Q: The target is a Tll0287-like domain-containing protein from Cyanophyceae: MWKSFYRLLTAITITLLLFSWHPTIANAQTDPTELAKAVQEIEALDAMRSGLASTLEGKPEAPTLQTFKEVCQPVGMRAKQLSQENGWQVKQIAKKYRNSAHAPDNLHSVMALAKFEQNPELMGFWERETINGQQGTRYYRRINVEASCLACHGAKNSRPQFIQEKYPQDLAFDFQVGDLRGMYAVFIPDVRVQKALSSE

The starting design is a 73-residue minibinder: PESDADDPTLRFVPAQARAQVTPAQKQRFKNDPLVREIKAIYLRLKREGKLTEDEERALVEFFTGRIRAIAAQ

Co-folded model of the target and the binder:
């Protein structure tokens, strides 16, 4: 019963007590345990991405459609699963996107990419956002180009043919190791707590 | 001879923070590639009526942070 958990609960309790005078304050909050979980799940997702991409190291042959299915698709599938399991919106967002679904989706995401470009050592941060009328917190986590990424994200003319055919509007090329590839973005909707006014 | 309040980017920087920078630093801010990129997107969203209160608050933070970073160079 030791306890980061008890310290977290104690801090939450004190914070809630400070706001208990205002019955509606808690109705627009992100649950701190959901945010901690999102950070953990995104680190695991990024480790999965990096691990799968590393299987391309030392291979002279160009990536194929089967390579894409084995290396790239599982990351997107896991992001979708995390969204469904937790009620989150998990996206990968990039300025130079391959799939237009990964284009920046609001001004916050454009500024988040800019913030990562300005601060190379910044790995992640969150901020308050409203998405489709729902208030919440969006966690952003940097994705940098690793050497294994250049098989598909290097020079424009060196991209695998199936990439050129599948993504005719692709922007995700001419990267160098250490460049900002993009970011994860996890939207965590607020939990509504509506109890105080029931006594009226 | 536009005031700072008429500039599409400096209008987001609080007056107290604007008073702490020189006209030359304000010009470097307005010419900064990152400031120009965000300005273009802001103006498009504003024309389309899609700018939220959360986004406006984030613009204040972004432009204020950026002008301070430029002034510290």

Where do they meet?

A: Binder helices 3 and 4 lie against a helical stretch of the target. The binder's L34, I38, I41, L45, L59 and F62 cover a largely nonpolar patch formed by target L107, V110, M111 and A114. Around it, binder E37 forms a salt bridge with target K95, while binder D54, E55 and R66 hydrogen-bond to target T130, the L107 backbone and Q118, respectively. All structures and outcomes here come from computational prediction, not from experiment.

Q: What does D54S+G65F do to the binder?

A: It is predicted to stabilize the complex, and this variant becomes the incumbent, the design that changes are built on and compared with. Both positions are in helix 4. S54 trades hydrogen bonds with target T130 for one with H108 and rests against E129. F65 grazes target N119, where glycine had no lasting contact, and the binder's E55 backbone gains a hydrogen bond to target H108. Either change could be responsible.

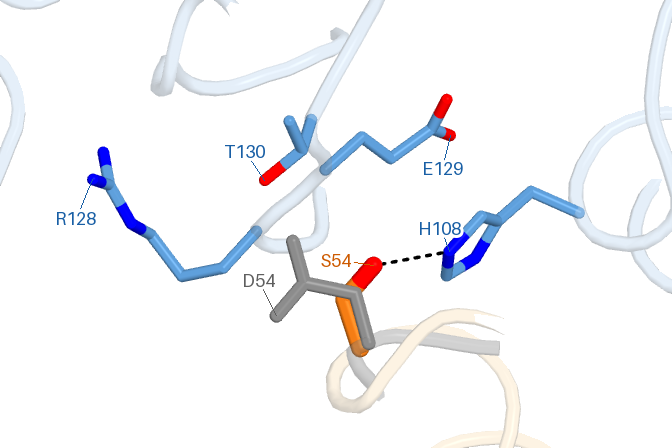
D54S near target H108, E129 and T130, with the old side chain gray, the new one orange and target residues blue. Throughout, dashed lines are the polar contacts of just the one model drawn; the discussion ignores those that don't recur across predictions.

Q: How does E55Q+F65L compare?

A: Predicted binding is much weaker, with no reliable placement of the binder. In the incumbent, E55 lies against target L107 and H108 and hydrogen-bonds to the L107 backbone. Neutral glutamine may be a poorer partner there than a carboxylate, though the binder also loses its F65 ring.

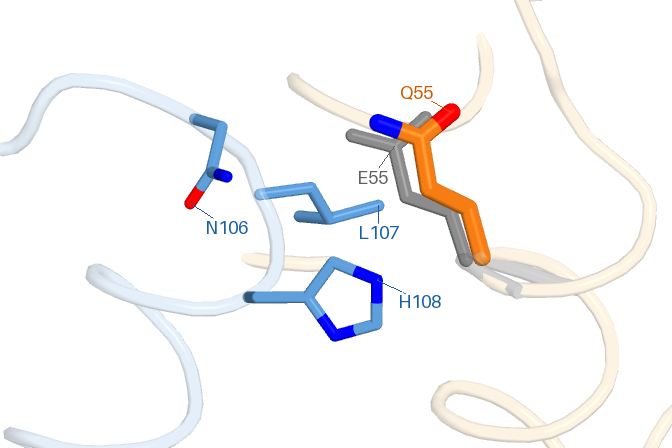
E55Q overlaid on the earlier pose, near target N106, L107 and H108.

Q: What about E55K+A58L+L59F?

A: This variant is predicted to destabilize the complex greatly. Its contacts are uncertain, but lysine reverses the charge beside the target's L107 backbone. Binder A58 only brushes target H108, M111 and E127, and binder L59 rests on target L107 and M111, so enlarging both might crowd this face of helix 4.

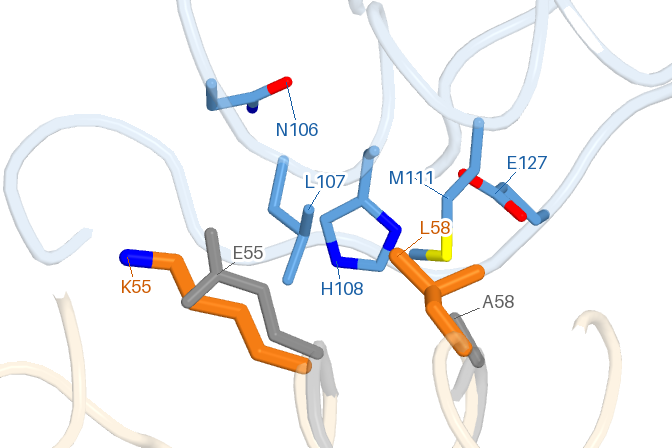
E55K and A58L overlaid on the earlier pose, near target L107, H108, M111 and E127.

Q: And A58M+R66T?

A: Predicted binding is far weaker, and no dependable bound arrangement emerges. Threonine is probably too short to keep R66's hydrogen bond to target Q118, while methionine may not fit beside target H108 and M111. The two effects cannot be separated.

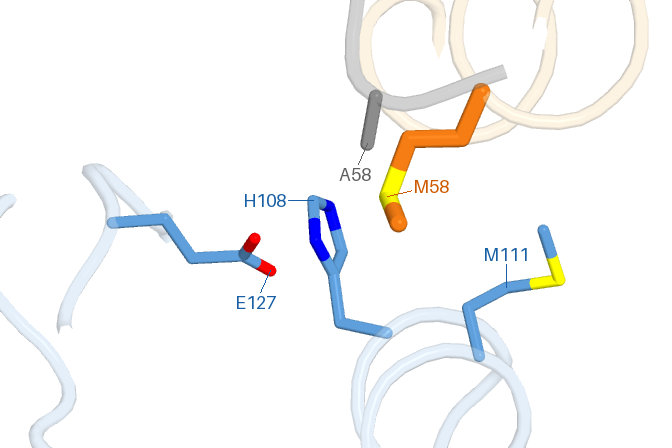
A58M beside target H108, M111 and E127.

Q: What happens in helix 3 with E37K+I41F?

A: The pair is predicted to destabilize the complex, leaving the binder's position uncertain. Lysine puts a positive charge where E37 pairs with target K95, which may turn attraction into repulsion. Phenylalanine could also disturb the fit that I41 has against target L107 and V110.

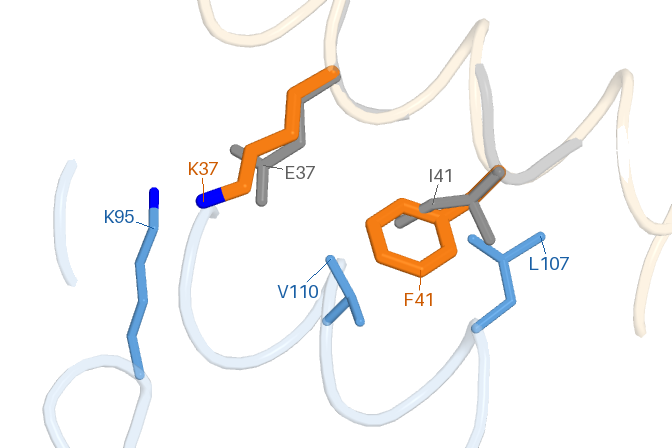
E37K+I41F overlaid on the earlier pose, near target K95, L107 and V110.

Q: How does E37F+F65L fare?

A: Predicted binding is weaker. Phenylalanine cannot keep the salt bridge to target K95, and leucine replaces the ring that grazes target N119. Without a trustworthy structure, it is unclear whether either finds a new partner.

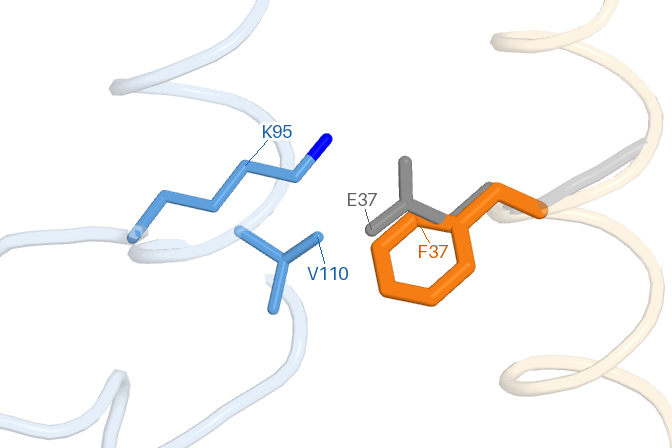
E37F overlaid on the earlier pose, near target K95 and V110.

Q: What does R36K+S54D+E55Q do?

A: It is predicted to destabilize the complex severely, and its contacts cannot be assigned. Binder R36 has no stable target partner, so the changes beside target L107 and H108 are likelier causes. D54 merely restores the starting residue, whereas E55Q recurs from another much weaker prediction, which casts suspicion on it without isolating it.

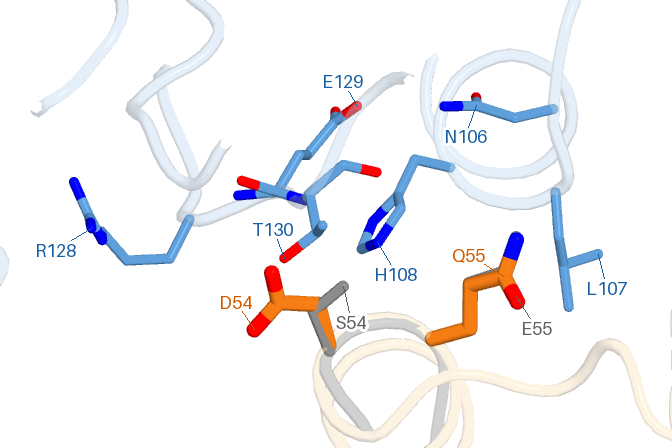
S54D and E55Q overlaid on the earlier pose, near target L107, H108, E129 and T130.

Q: And E37D+L51F+L59F?

A: Predicted binding is much weaker, with no convincing docked position. Aspartate keeps the charge but has less reach toward target K95. Binder L51, in a loop, skims target L107, and binder L59 sits against it, so two added rings might overcrowd that leucine.

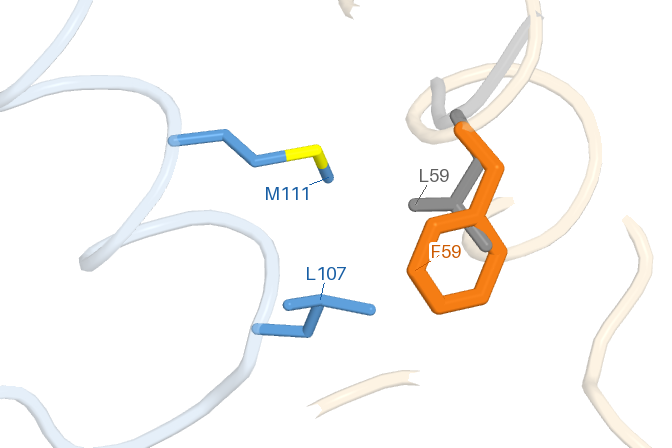
L59F overlaid on the earlier pose, near target L107 and M111.

Q: What comes of E55M+F62E?

A: These changes are predicted to destabilize the complex greatly. The new geometry is unresolved, but both look chemically mismatched. Methionine gives up E55's hydrogen bond to the target's L107 backbone, and glutamate brings a charge to where F62 covers the target's nonpolar M111 and A114.

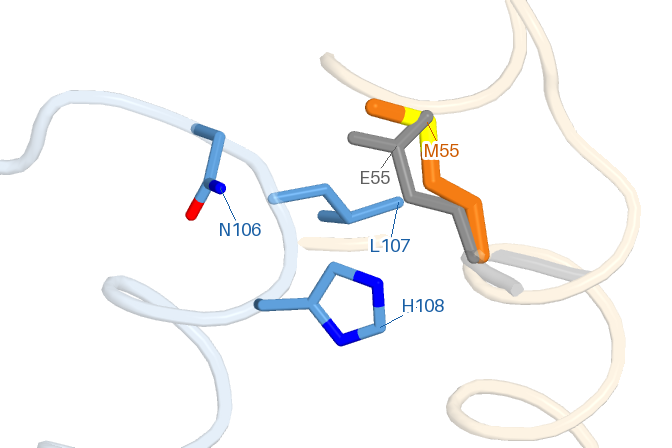
E55M overlaid on the earlier pose, near target N106, L107 and H108.

Q: How about S54Y+F65S?

A: Predicted binding is far weaker, and the binder cannot be placed with confidence. Tyrosine may be too bulky for the spot where S54 hydrogen-bonds to target H108 and meets E129. Losing F65 could matter too, although its faint contact with target N119 would hardly explain so large a drop.

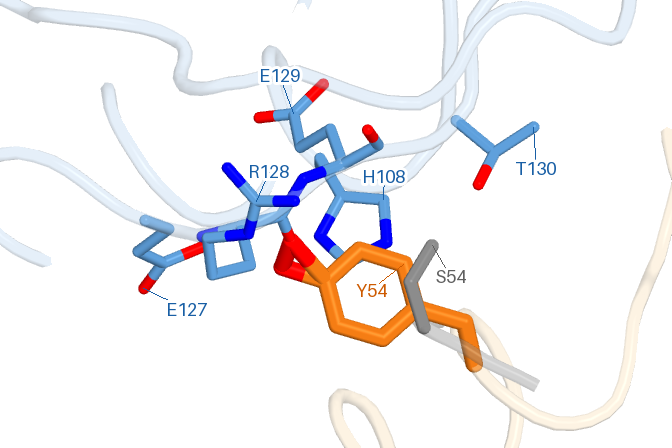
S54Y beside target H108, E127, E129 and T130.

Q: What is the effect of L34F+E37K+E55S?

A: The combination is predicted to destabilize the complex sharply. Only the incumbent's contacts offer a guide. E37K reverses the charge facing target K95, serine may fall short of the target's L107 backbone, and L34F enlarges a helix 3 residue that rests on target Q118.

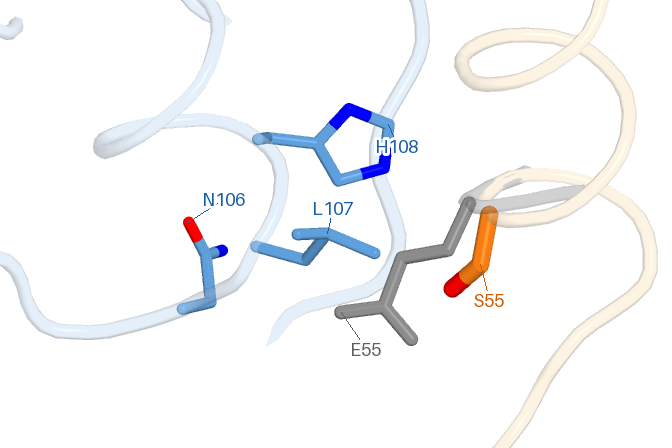
E55S overlaid on the earlier pose, near target N106, L107 and H108.

Q: And E37M+S54D+A58V?

A: Predicted binding is much stronger, and this variant becomes the incumbent, keeping F65. M37 replaces the salt bridge with packing against target K95, Y97 and P104, suggesting that a flexible nonpolar chain suits the two rings and the lysine's hydrocarbon stem. D54 hydrogen-bonds to target H108, as serine does. V58 settles against target L107 and H108, perhaps filling space that alanine leaves open.

The binder also shifts. Its P33 and L34 gain contact with target K95, and L34 leaves target Q118 and picks up V110. Binder I38 loses target M111, and binder I41 loses target V110. In this arrangement F65 lies across target M111, A114, K115 and Q118, while binder E61 and R66 form salt bridges with target K115 and E117, respectively. No single change can take the credit.

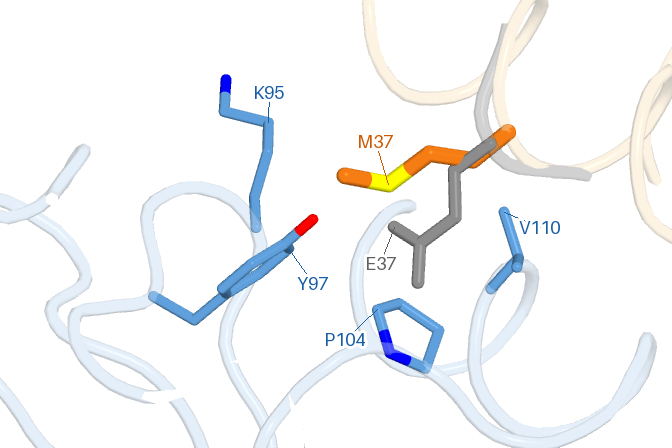
E37M near target K95, Y97, P104 and V110, with the old binder overlaid on the new pose.

Q: How does L34Y+E55I+E61Q compare with that incumbent?

A: It is predicted to destabilize the complex heavily, leaving no reliable structure. Binder L34 nestles among target K95, V110, L113 and A114, where tyrosine may not fit. E61Q removes the charge that pairs with target K115, and E55I puts a branched nonpolar side chain where glutamate lies against target L107. Any of these could contribute.

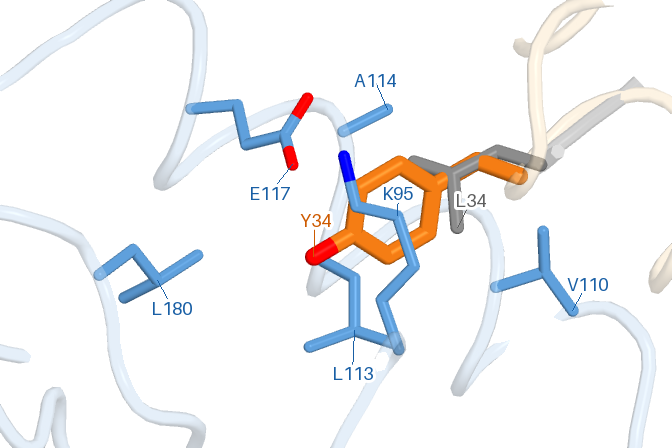
L34Y overlaid on the earlier pose, near target K95, V110, L113 and A114.

Q: What about F65L+R66A+A69R, all in helix 4?

A: Predicted binding is much weaker. L65 still meets target M111, A114 and Q118 but loses K115. A66 has no lasting contact, giving up the salt bridge to target E117 along with a possible repulsion from K95. R69 rests on target Q118, as alanine does. The reduced packing and lost charge pair plausibly outweigh any relief.

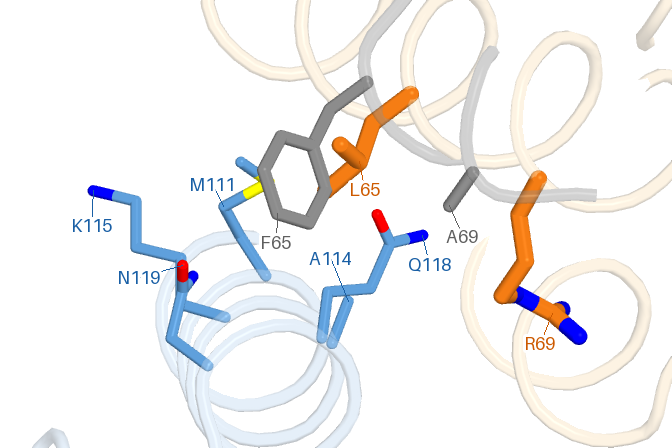
F65L and A69R beside target M111, A114, K115 and Q118.

Q: What does I38L+R44Y do?

A: This helix 3 pair is predicted to destabilize the complex greatly, and the binder sits differently. I38 touches target L107 and V110, whereas L38 keeps only V110. Y44 loses arginine's light touch on target D105. Isoleucine's branching may matter to the fit, but the lost contacts could also follow from the repositioning.

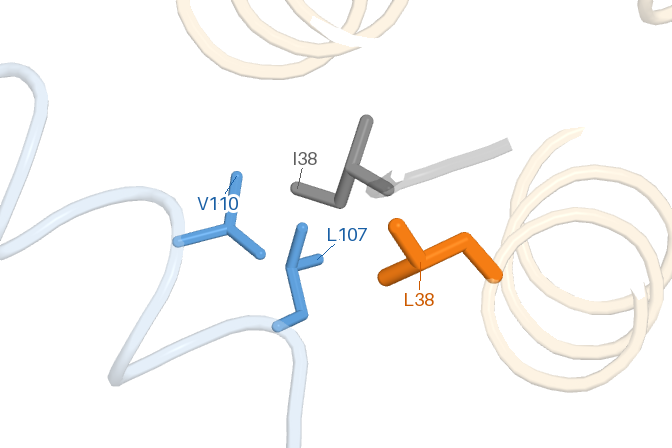
I38L beside target L107 and V110.

Q: And I41Y+E55Y+A69T?

A: Predicted binding is far weaker, with no clear bound arrangement. Binder I41 lies against target N106 and L107, and binder E55 meets that same leucine, so two tyrosines may crowd it. Threonine, facing target Q118, is also generally less suited to a helix than alanine.

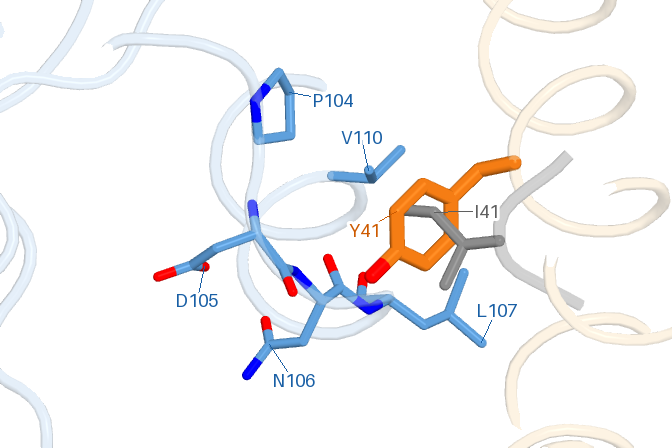
I41Y overlaid on the earlier pose, near target P104, N106, L107 and V110.

Q: Which design comes out best overall?

A: The incumbent produced by E37M+S54D+A58V, whose predicted binding is much stronger than the starting design's and whose interface is confidently modelled. Position 54 is back to aspartate, so the net changes are E37M+A58V+G65F.

Its sequence is: PESDADDPTLRFVPAQARAQVTPAQKQRFKNDPLVRMIKAIYLRLKREGKLTEDEERVLVEFFTFRIRAIAAQ

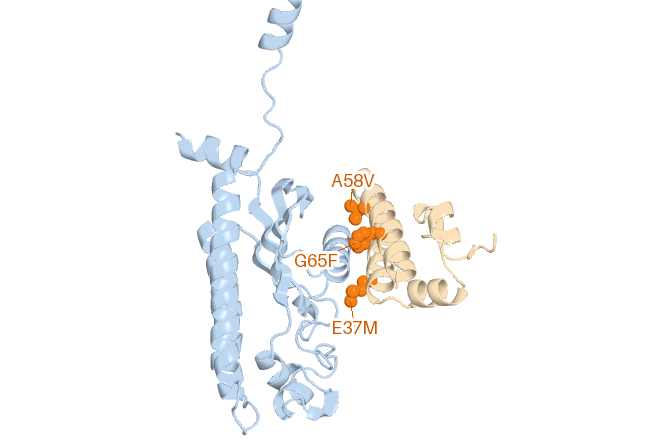
The whole final complex, with the target pale blue, the binder pale orange and the side chains that differ from the start as orange spheres.

Q: What does this target want from a binder?

A: The predictions favor closely fitted nonpolar cover for the target helix. Binder I38, I41, L45, V58 and L59 surround target L107 with aliphatic side chains, while binder L34, F62 and F65 spread over target V110, M111 and A114. At binder position 37, flexible methionine suits target K95, Y97 and P104. Polar partners line the edge: binder D54 with target H108, binder E61 with target K115, and binder R66 with target E117.

The predictions also favor keeping binder E55, since every variant replacing it has much weaker predicted binding. On the binder, they disfavor aromatic rings at 34, 41 and 59, leucine or methionine at 58, lysine at 37, a negative charge at 62, and smaller side chains at 65 and 66. Because every variant combines changes, these preferences for individual positions remain inferences.